Mutating an antibody Fv against a four-helix bundle protein

The target is a four-helix bundle protein from a Phycisphaeraceae bacterium, possibly one domain of a larger chain.

Target sequence: MPLDASYKKLPACRTSMRLASAVYALTRHFPDDEKSGLSATLKRSAAALPTRLAESHQAADPDGSARAIDGAQTALRELGAYLDVAQRLRMTSRWRFRAARRQADKLADRLGAMVDRLSEADAERIS

Its site spans two helical stretches and the C-terminal tail, a largely acidic surface interrupted by arginines and small hydrophobic patches.

Starting Fv: VH: QVQLVESGGGVVQPGRSLRLSCAASGFTFSDTDMHWVRQAPGKGLEWVALIRSDGSKKYYSDSVKGRFTISRDNSKNTLYLQLKSLRPDDTAVYYCVGTKKLGFSEAFAHWGQGTLVTVSS VL: DIQMTQSPSSLSASIGDRVTITCRASRHVARRLNWYQHKPGRAPKLLIYEADNLHAGVPSRFSGSGSGTDFTFTISSLQPEDFATYYCQQTRSALSAFGGGTKVDIK

A model of the two together, with the target as the first chain:
């Protein structure tokens, strides 16, 4: 069987790709002396999100799905914190952060919807 | 300012029915999942029931399933709990609870002051 | 069902003490664990959401930690207004559940 690529069509996966693109675009405007520091950390955090969502899609059981979604939410929270630090330190102009924050907020909503579906599946399986 | 006001509590005999109401204001009720939580005298908090914001899904604890019915009227910003076949161990303060999205999930952020239901002969 | 085991069931402490309460879930709940304060005759109050996030208006002496199955709630310096019963709650399942509660009394 070919590797299943259907996770790429998931709304959360598409949003995570847009978020990663927005973070990479944002960090190009950071000072050069931050390219290996905060810039690299932001890019690494953003790039991990699609991978964690792929893991959630392929998980064999609800506990595996829950761990993968938790991993994605943790990574998103960390990315949000790093964006806050970068903005407070004025790594670039404030308006340049808007695209990344918009996609992060949208991904948070998408992950919340995935959690809701998992919680209902747990409740319906037990009952 | 968020307010949840329960009403309809009282003293009833075992086997009887009672209907609790919860009037909601200060938030968008139709976007909010709603719960009932109760506390029997000398006991801890017990989750009772959930209704999704659009009324599409309802969930009950095993202790009340088949006897209690949760419902809502979004046009009146009102949550209901129909309690049937009441037993003495249903005696409790019943709280109306609204969720708020905090972080990536929903928390029980909005609580009423509760209404007392006493089931006694 | 996901069961919550909370300990201790009660404790006595002096004003200024550090108070620690634990909560264990029977299944992995990720960070879907909240903490509440409940005083007699009043509505329960949300203190901590998603394991370690302080709800708006909650004093910084309250904190939470943990993920998965083991969670801790801490009051760093107990104040007179902190006499209450504290509850953990899992929200991973639509069939939510509270821990049994921890009553905190002044010594």
């Amino acid at each position: 069987m070919p590797l299943d690529a259907s996770y790429k069509k998931l709304p959360a996966c598409r949003t995570s790709m847009r978020l990663a693109s927005a973070v990479y675009a944002l960090t190009r405007h950071f000072p050069d002396d931050e390219k290996s520091g905060l810039s690299a950390t932001l890019k690494r955090s953003a790039a991990a999100l699609p991978t964690r969502l792929a893991e959630s899609h392929q998980a064999a059981d609800p506990d595996g799905s829950a761990r993968a979604i938790d991993g994605a939410q943790t990574a998103l929270r960390e990315l949000g914190a790093y964006l806050d630090v970068a903005q407070r330190l004025r790594m670039t102009s404030r308006w340049r952060f808007r695209a990344a924050r918009r996609q992060a907020d949208k991904l948070a909503d998408r992950l919340g919807a995935m959690v809701d579906r998992l919680s209902e599946a747990d409740a319906e399986r037990i009952s | 300012q968020v307010q949840l006001v329960e009403s309809g509590g009282g003293v009833v005999q075992p086997g009887r029915s009672l209907r609790l109401s919860c009037a909601a204001s200060g938030f968008t009720f139709s976007d909010t999942d709603m719960h009932w939580v109760r506390q029997a005298p000398g006991k801890g908090l017990e989750w009772v029931a959930l209704i999704r914001s659009d009324g599409s899904k309802k969930y009950y604890s095993d202790s009340v399933k088949g006897r209690f019915t949760i419902s809502r009227d979004n046009s009146k910003n009102t949550l209901y709990l129909q309690l049937k076949s009441l037993r003495p161990d249903d005696t409790a303060v019943y709280y109306c609870v609204g969720t708020k999205k905090l972080g990536f999930s929903e928390a029980f952020a909005h609580w009423g002051q509760g209404t007392l239901v006493t089931v006694s002969s | 069902d996901i069961q919550m085991t909370q300990s201790p069931s009660s404790l006595s402490a002096s004003i200024g003490d550090r108070v620690t309460i634990t909560c264990r879930a029977s299944r992995h709940v990720a960070r879907r664990l909240n903490w509440y304060q409940h005083k007699p005759g009043r509505a329960p109050k949300l203190l901590i959401y998603e394991a370690d996030n302080l709800h708006a208006g909650v004093p910084s002496r309250f904190s939470g930690s943990g993920s998965g199955t083991d969670f801790t709630f801490t009051i760093s310096s107990l104040q007179p207004e902190d006499f209450a019963t504290y509850y953990c709650q899992q929200t991973r399942s639509a069939l939510s559940a509270f821990g049994g509660g921890t009553k905190v009394d002044i010594k």

Binder residues carry H: or L: for the heavy or light chain, numbered sequentially along each; target residues have no prefix. Every structure here is predicted, and every verdict on binding is computed from those models, not measured. Each variant is built on and compared with the reference, the best design so far.

Variant 1. H:Phe104→Gln replaces a CDR-H3 ring that lies against Gln73, Leu76, Arg77 and Ala108. The calculation favors the change, and this becomes the reference. Of those partners the glutamine keeps only Ala108. Elsewhere, L:Arg32 gains a hydrogen bond to the Gly112 backbone and L:Asp52 a salt bridge to Arg77, while H:Tyr59 loses its hydrogen bond to Glu124. Removing the ring may let the light chain settle more closely.

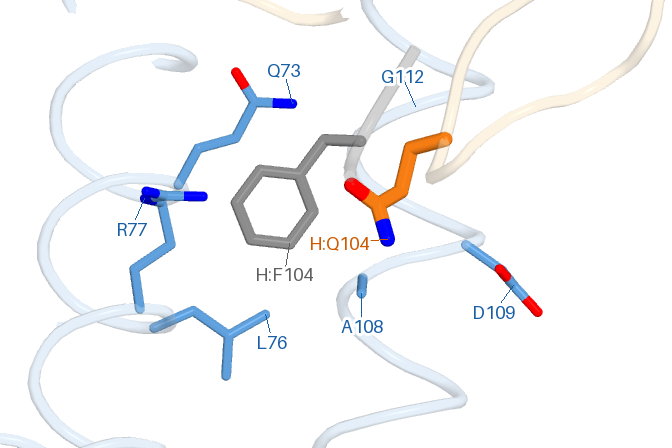
H:Phe104→Gln near Gln73, Leu76, Arg77 and Ala108, with the old side chain gray, the new one orange and target residues blue. Here and below, any dashes link polar atoms that lie close in one sampled model; the description keeps to bonds found in a majority of the models.

Variant 2. L:Arg32→Asn alters a CDR-L1 residue that hydrogen-bonds to the Gly112 backbone, leans on Val115 and pairs with Asp116. The predicted loss is large, and no reliable docking emerges. Asparagine probably has neither the reach nor the charge to take over these jobs.

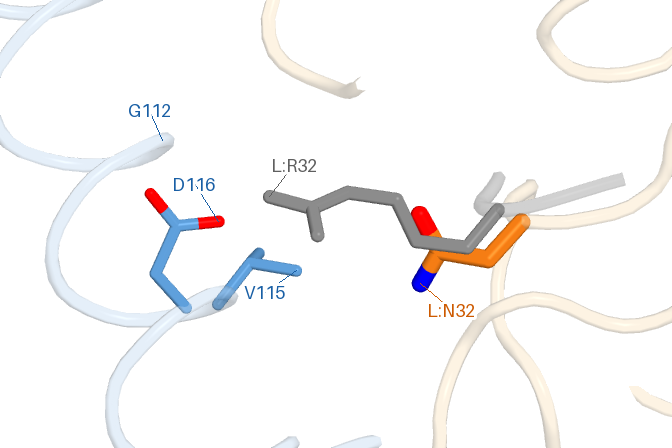
L:Arg32→Asn with Gly112, Val115 and Asp116.

Variant 3. L:Ser93→Gly trims a CDR-L3 side chain that only grazes Ser119, Asp122 and Ala123. The modelled interaction is essentially unchanged, so the reference stays. Glycine still brushes Ser119, although L:Ala94 loses its backbone hydrogen bond to that residue and L:Leu95 leaves Ala123. The serine side chain seems to contribute little.

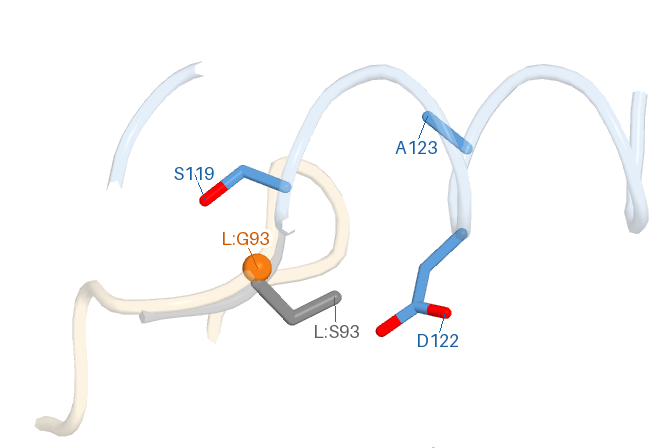
L:Ser93→Gly with Ser119, Asp122 and Ala123.

Variant 4. L:Arg31→Glu reverses the charge of a CDR-L1 residue lying against Arg77, positive beside positive. It is strongly disfavored by the calculation, which cannot place the Fv with confidence. The local contacts do not explain this, since glutamate might have paired with Arg77. Perhaps the wider acidic surface, including Asp70, matters more.

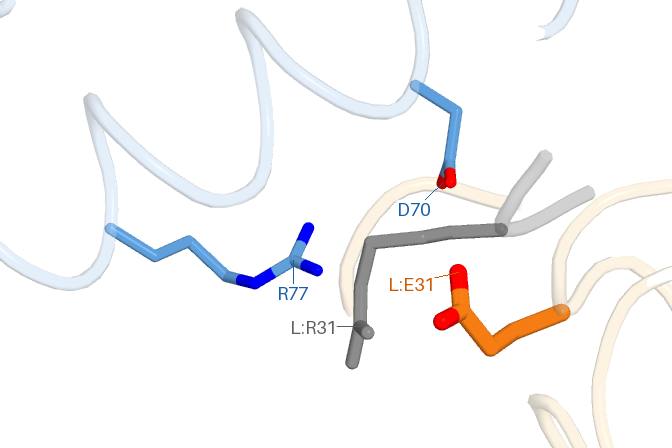
L:Arg31→Glu with Asp70 and Arg77.

Variant 5. L:Leu95→Arg puts a charge in CDR-L3 where leucine touches Ala123 and Ile126. There is no clear predicted gain or loss, and the leucine is retained. Arginine keeps the Ala123 contact, plausibly through its aliphatic stem, but not the one with Ile126, which appears dispensable here.

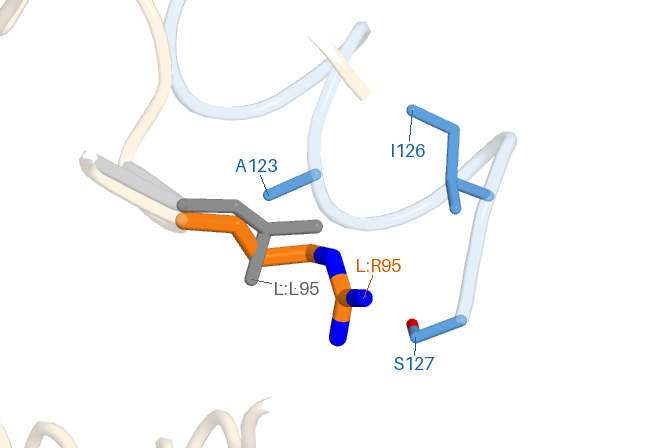
L:Leu95→Arg with Ala123, Ile126 and Ser127.

Variant 6. L:Arg27→Pro + L:Asp52→Asn + L:Arg92→Leu neutralizes a residue in each light-chain CDR. Both arginines pair with Asp63 and Asp122; L:Arg27 also sits near the like-charged Arg125, and L:Arg92 makes a backbone hydrogen bond with Ser119. L:Asp52 pairs with Arg77. The modelled interaction gets much weaker, with no dependable binding mode. Losing these salt bridges is a likely cause, though no single mutation can be blamed.

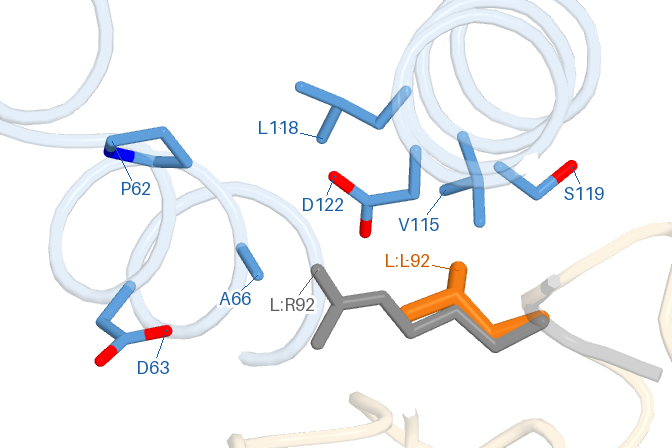
L:Arg92→Leu with Asp63, Ser119 and Asp122.

Variant 7. In L:Arg27→Lys + L:Arg32→Phe + L:Ser93→Leu, the first arginine bridges to Asp63 and Asp122, the second engages Gly112, Val115 and Asp116, and the serine is marginal. The result is a large predicted loss and an uncertain placement. Phenylalanine cannot supply the polar bonds of L:Arg32, which would fit variant 2, but the other mutations may contribute.

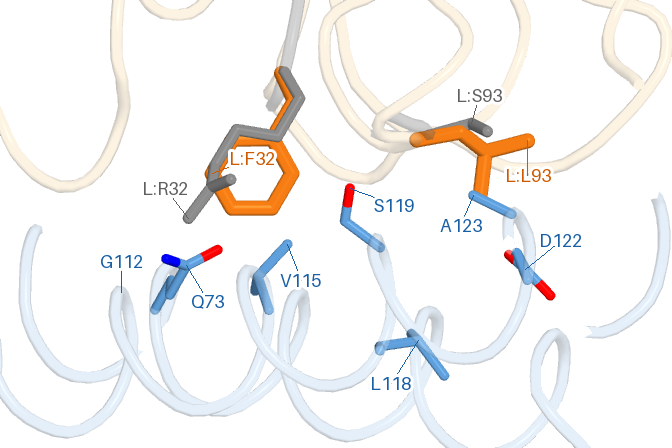
L:Arg32→Phe and L:Ser93→Leu, overlaid on the reference pose, with Gly112, Val115, Ser119 and Asp122.

Variant 8. H:Thr32→Asp + H:Lys57→Tyr + L:Ala94→Val changes a CDR-H1 threonine with no consistent contact, a CDR-H2 lysine paired with Glu124, and a CDR-L3 alanine whose backbone bonds to Ser119. This gives a predicted gain, and all three mutations enter the reference. H:Asp32 makes no consistent contact either, H:Tyr57 rests against Arg125, and L:Val94 adds side-chain contact with Ser119 while keeping the backbone bond. H:Lys58 now hydrogen-bonds to Ile126, backbone to backbone, and H:Tyr59 bonds to Glu120 and touches Glu124. L:Arg27 leaves Arg125, and L:Arg92 gives up its bonds to Ser119 and Asp122. A better grip on the tail may explain the gain, but the credit cannot be divided.

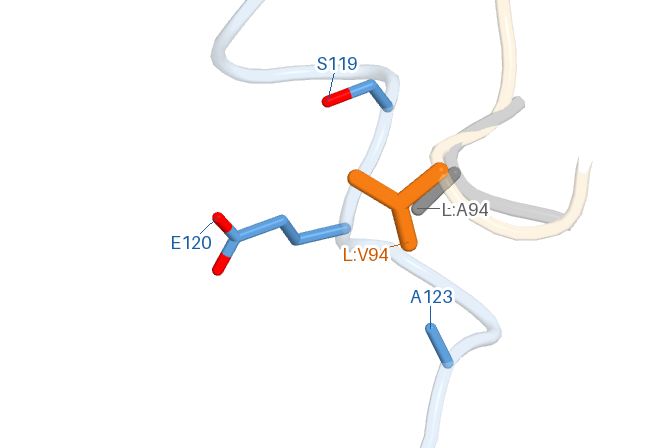
L:Ala94→Val with Ser119, Glu120 and Ala123.

Variant 9. Next comes H:Tyr59→His + L:Arg92→Lys + L:Ser93→Asn. The CDR-H2 tyrosine hydrogen-bonds to Glu120 and lies along Ala123, Glu124 and Arg125; the arginine pairs with Asp63; the serine skims Ser119. The calculation strongly disfavors the set and finds no trustworthy pose. Histidine and lysine may both fall short of the original partners, though their effects are not separated.

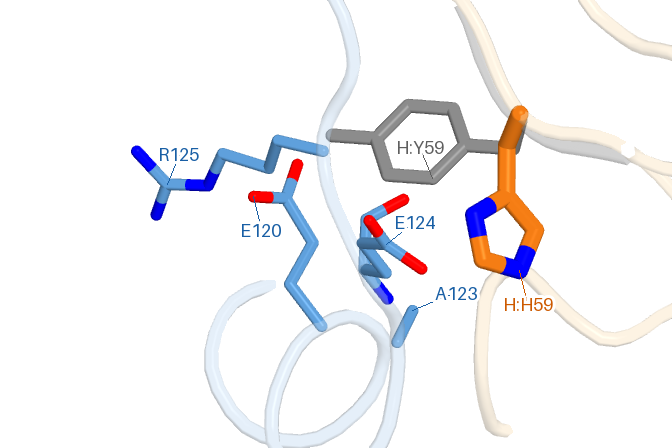
H:Tyr59→His, overlaid on the reference pose, with Glu120, Ala123, Glu124 and Arg125.

Variant 10. L:Arg92→Phe exchanges the CDR-L3 partner of Asp63 for an aromatic ring. On its own this produces a large predicted loss, leaving the docking unresolved. A ring cannot form the salt bridge and may fit poorly beside the carboxylate. Since the lysine-containing variant 9 also fared badly, positive charge alone may not be enough.

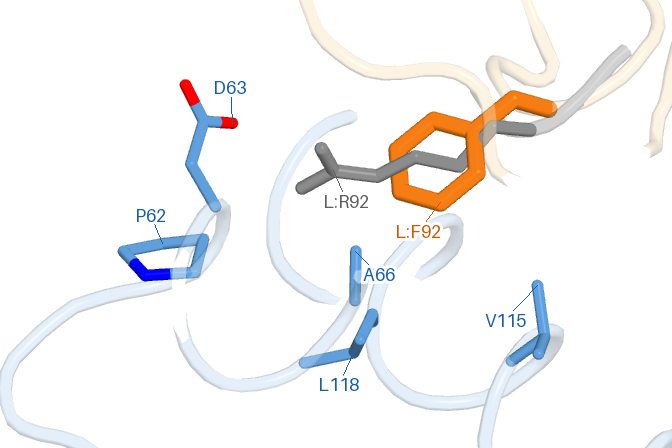
L:Arg92→Phe with Pro62, Asp63, Ala66, Val115 and Leu118.

Variant 11. H:Lys58→Leu + L:Arg27→Glu + L:Arg32→Asp removes a lysine that touches Ile126 and shares a backbone bond with it, plus the arginines serving Asp63 and Asp122, and Gly112, Val115 and Asp116. The modelled interaction becomes far weaker, and no convincing complex forms. Carboxylates facing the target's aspartates should repel, a plausible cause that leaves the leucine's effect unknown.

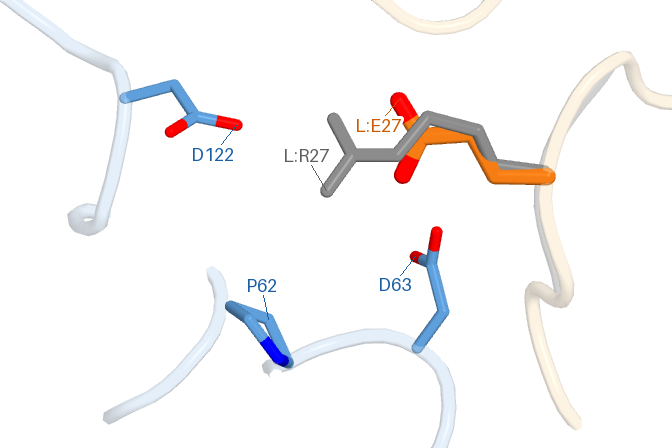
L:Arg27→Glu, overlaid on the reference pose, with Pro62, Asp63 and Asp122.

Variant 12. L:Arg31→Tyr offers a neutral ring in place of the arginine lying against Arg77. This is heavily disfavored by the calculation, with no credible placement. Both an acidic and a neutral replacement have now lost out, so the arginine's positive charge or shape may matter, although its contacts do not show how.

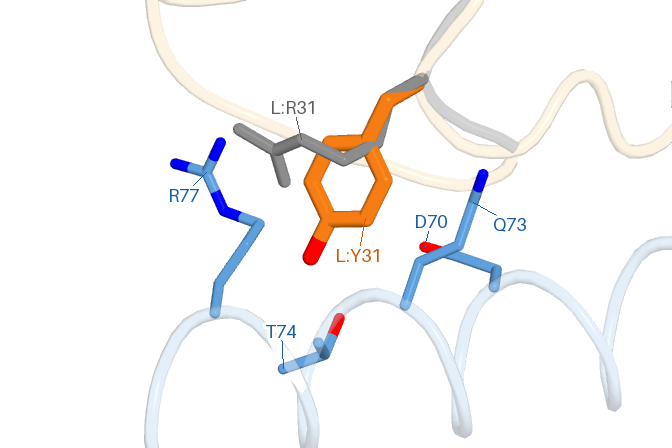
L:Arg31→Tyr with Asp70, Gln73, Thr74 and Arg77.

Variant 13. L:Ala30→Val enlarges a CDR-L1 side chain that touches Asp70. The modelled interaction gets stronger, making this the new reference. Valine keeps Asp70 and also reaches Ala66 and Val115, while L:His28 gains a hydrogen bond to Asp70. The branched side chain probably fills a hydrophobic gap between the helices that alanine leaves open.

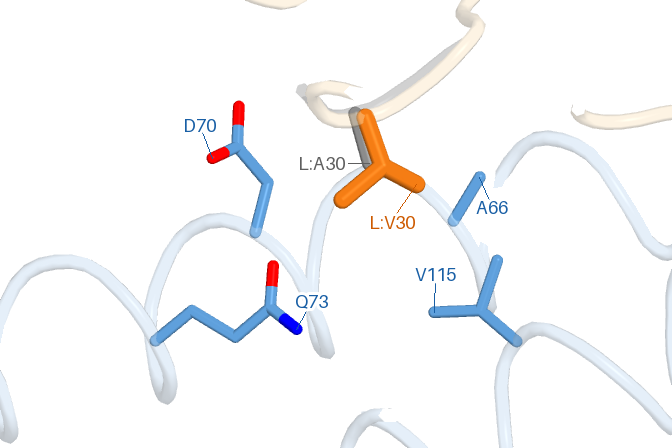
L:Ala30→Val with Ala66, Asp70, Gln73 and Val115.

Variant 14. H:Tyr57→Glu + L:Arg27→Lys + L:Arg31→Asp replaces the tyrosine against Arg125, the arginine paired with Asp63 and the arginine beside Arg77. A large predicted loss follows, without a reliable pose. Replacing L:Arg31 could be enough, judging by variants 4 and 12, but this combination cannot establish that.

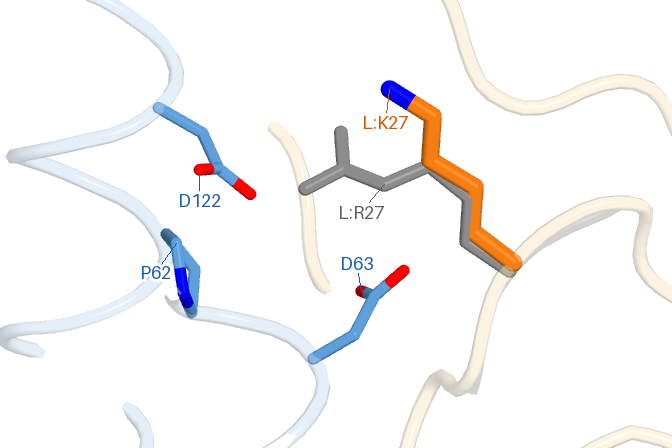
L:Arg27→Lys with Pro62, Asp63 and Asp122.

Variant 15. H:Tyr57→Asp + L:Asp52→Gln + L:Ser93→Gln affects the ring against Arg125, the CDR-L2 salt bridge to Arg77 and a glancing contact with Ser119. The modelled interaction gets weaker. H:Asp57 finds no lasting partner, L:Gln52 only brushes Arg77, and L:Gln93 skims Ser119 and Asp122. H:Lys58 loses its backbone bond to Ile126, and H:Tyr59 its bond to Glu120 and contact with Glu124. L:Arg92 regains its backbone bond with Ser119 and L:Val94 reaches Ala123, but these apparently do not offset the looser tail and missing salt bridge.

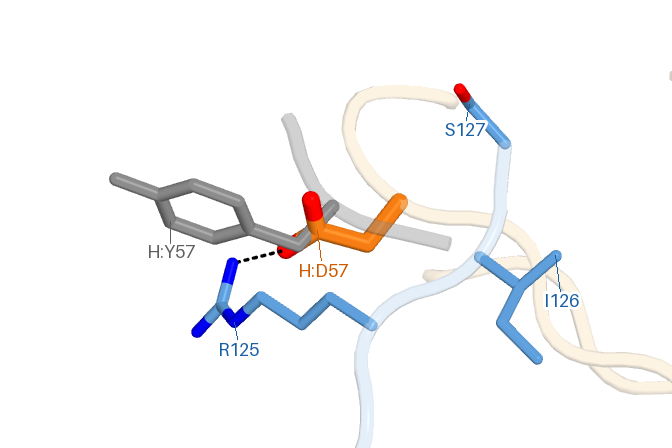
H:Tyr57→Asp with Arg125, Ile126 and Ser127.

Variant 16. L:Arg27→Tyr changes only the CDR-L1 arginine that lies against Asp63 and pairs with it. The calculation disfavors it by a wide margin. Tyrosine makes just faint contact with Asp63 and Arg125, and the Fv shifts: H:Tyr57 leaves Arg125, H:Lys58 loses its backbone bond to Ile126, and H:Tyr59 leaves Glu124. The arginine seems to help position the whole Fv, including the heavy chain on the tail.

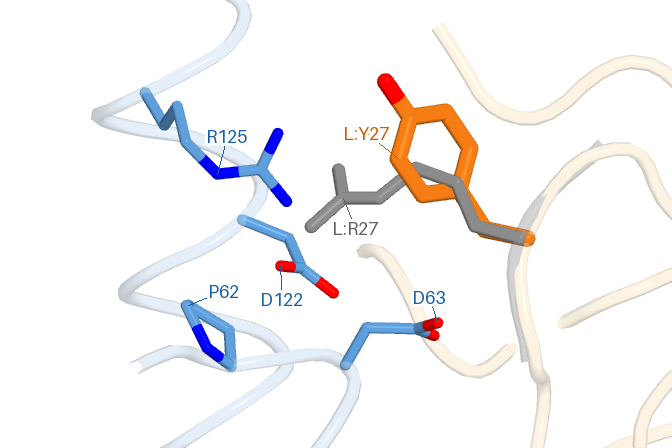
L:Arg27→Tyr with Pro62, Asp63, Asp122 and Arg125.

Variant 17. L:Val30→Ile extends the side chain nestled among Ala66, Asp70 and Val115. The predicted interaction is about level with the reference, so valine stays. Isoleucine keeps those contacts and adds Ile69, while the framework residue L:Ser67 loses a hydrogen bond to Asp70. The gap seems to accommodate either branched residue, with no clear benefit beyond valine.

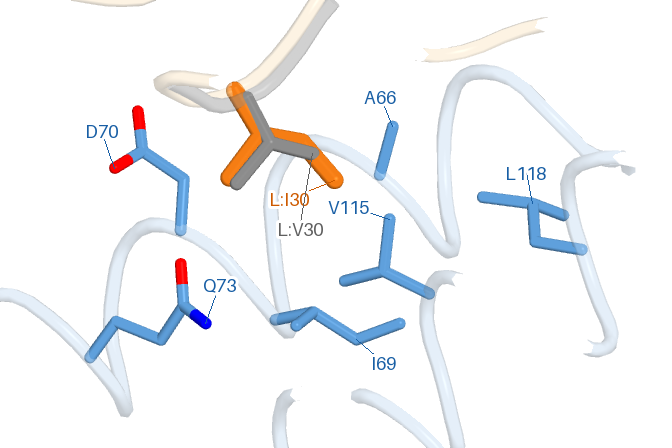
L:Val30→Ile with Ala66, Ile69, Asp70 and Val115.

The best design is variant 13, carrying H:Thr32→Asp + H:Lys57→Tyr + H:Phe104→Gln + L:Ala30→Val + L:Ala94→Val. It shows a large predicted gain over the start, and its interface is modelled with confidence.

Final Fv: VH: QVQLVESGGGVVQPGRSLRLSCAASGFTFSDDDMHWVRQAPGKGLEWVALIRSDGSYKYYSDSVKGRFTISRDNSKNTLYLQLKSLRPDDTAVYYCVGTKKLGQSEAFAHWGQGTLVTVSS VL: DIQMTQSPSSLSASIGDRVTITCRASRHVVRRLNWYQHKPGRAPKLLIYEADNLHAGVPSRFSGSGSGTDFTFTISSLQPEDFATYYCQQTRSVLSAFGGGTKVDIK

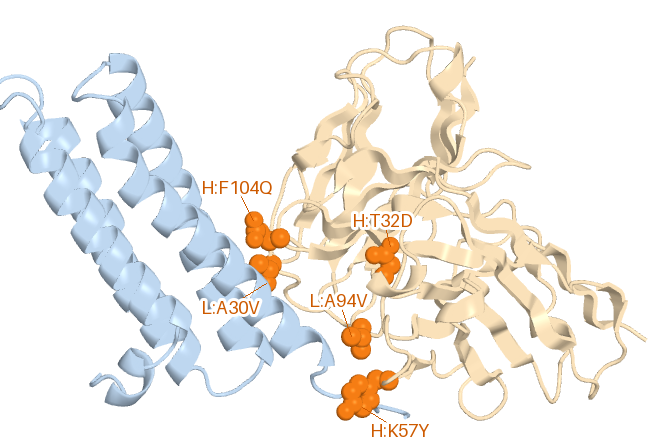
The final complex, with the target pale blue, the binder pale orange and side chains that differ from the start as orange spheres.

The predictions favor a binder that meets this acidic surface with light-chain arginines: L:Arg27 and L:Arg92 at Asp63, and L:Arg32 at Gly112, Val115 and Asp116. They also favor keeping L:Arg31, despite its proximity to Arg77. Between the helices, they prefer a branched hydrophobic residue at L:30, and at H:104 they prefer glutamine to phenylalanine; in the final model it touches Ala108 and hydrogen-bonds to the Asp109 backbone.

Along the tail, the favored design uses H:Tyr57 and H:Tyr59, the backbone of H:Lys58 against Ile126, and L:Val94 at Ser119, while L:Asp52 pairs with Arg77 on the helix. These preferences are less certain, because those positions were changed only in combinations. Glycine at L:93 and arginine at L:95 are tolerated without predicted benefit. The changes to avoid are replacements of the four light-chain arginines: every variant that altered one, whether to an acidic, aromatic or shorter side chain, brought a large predicted loss.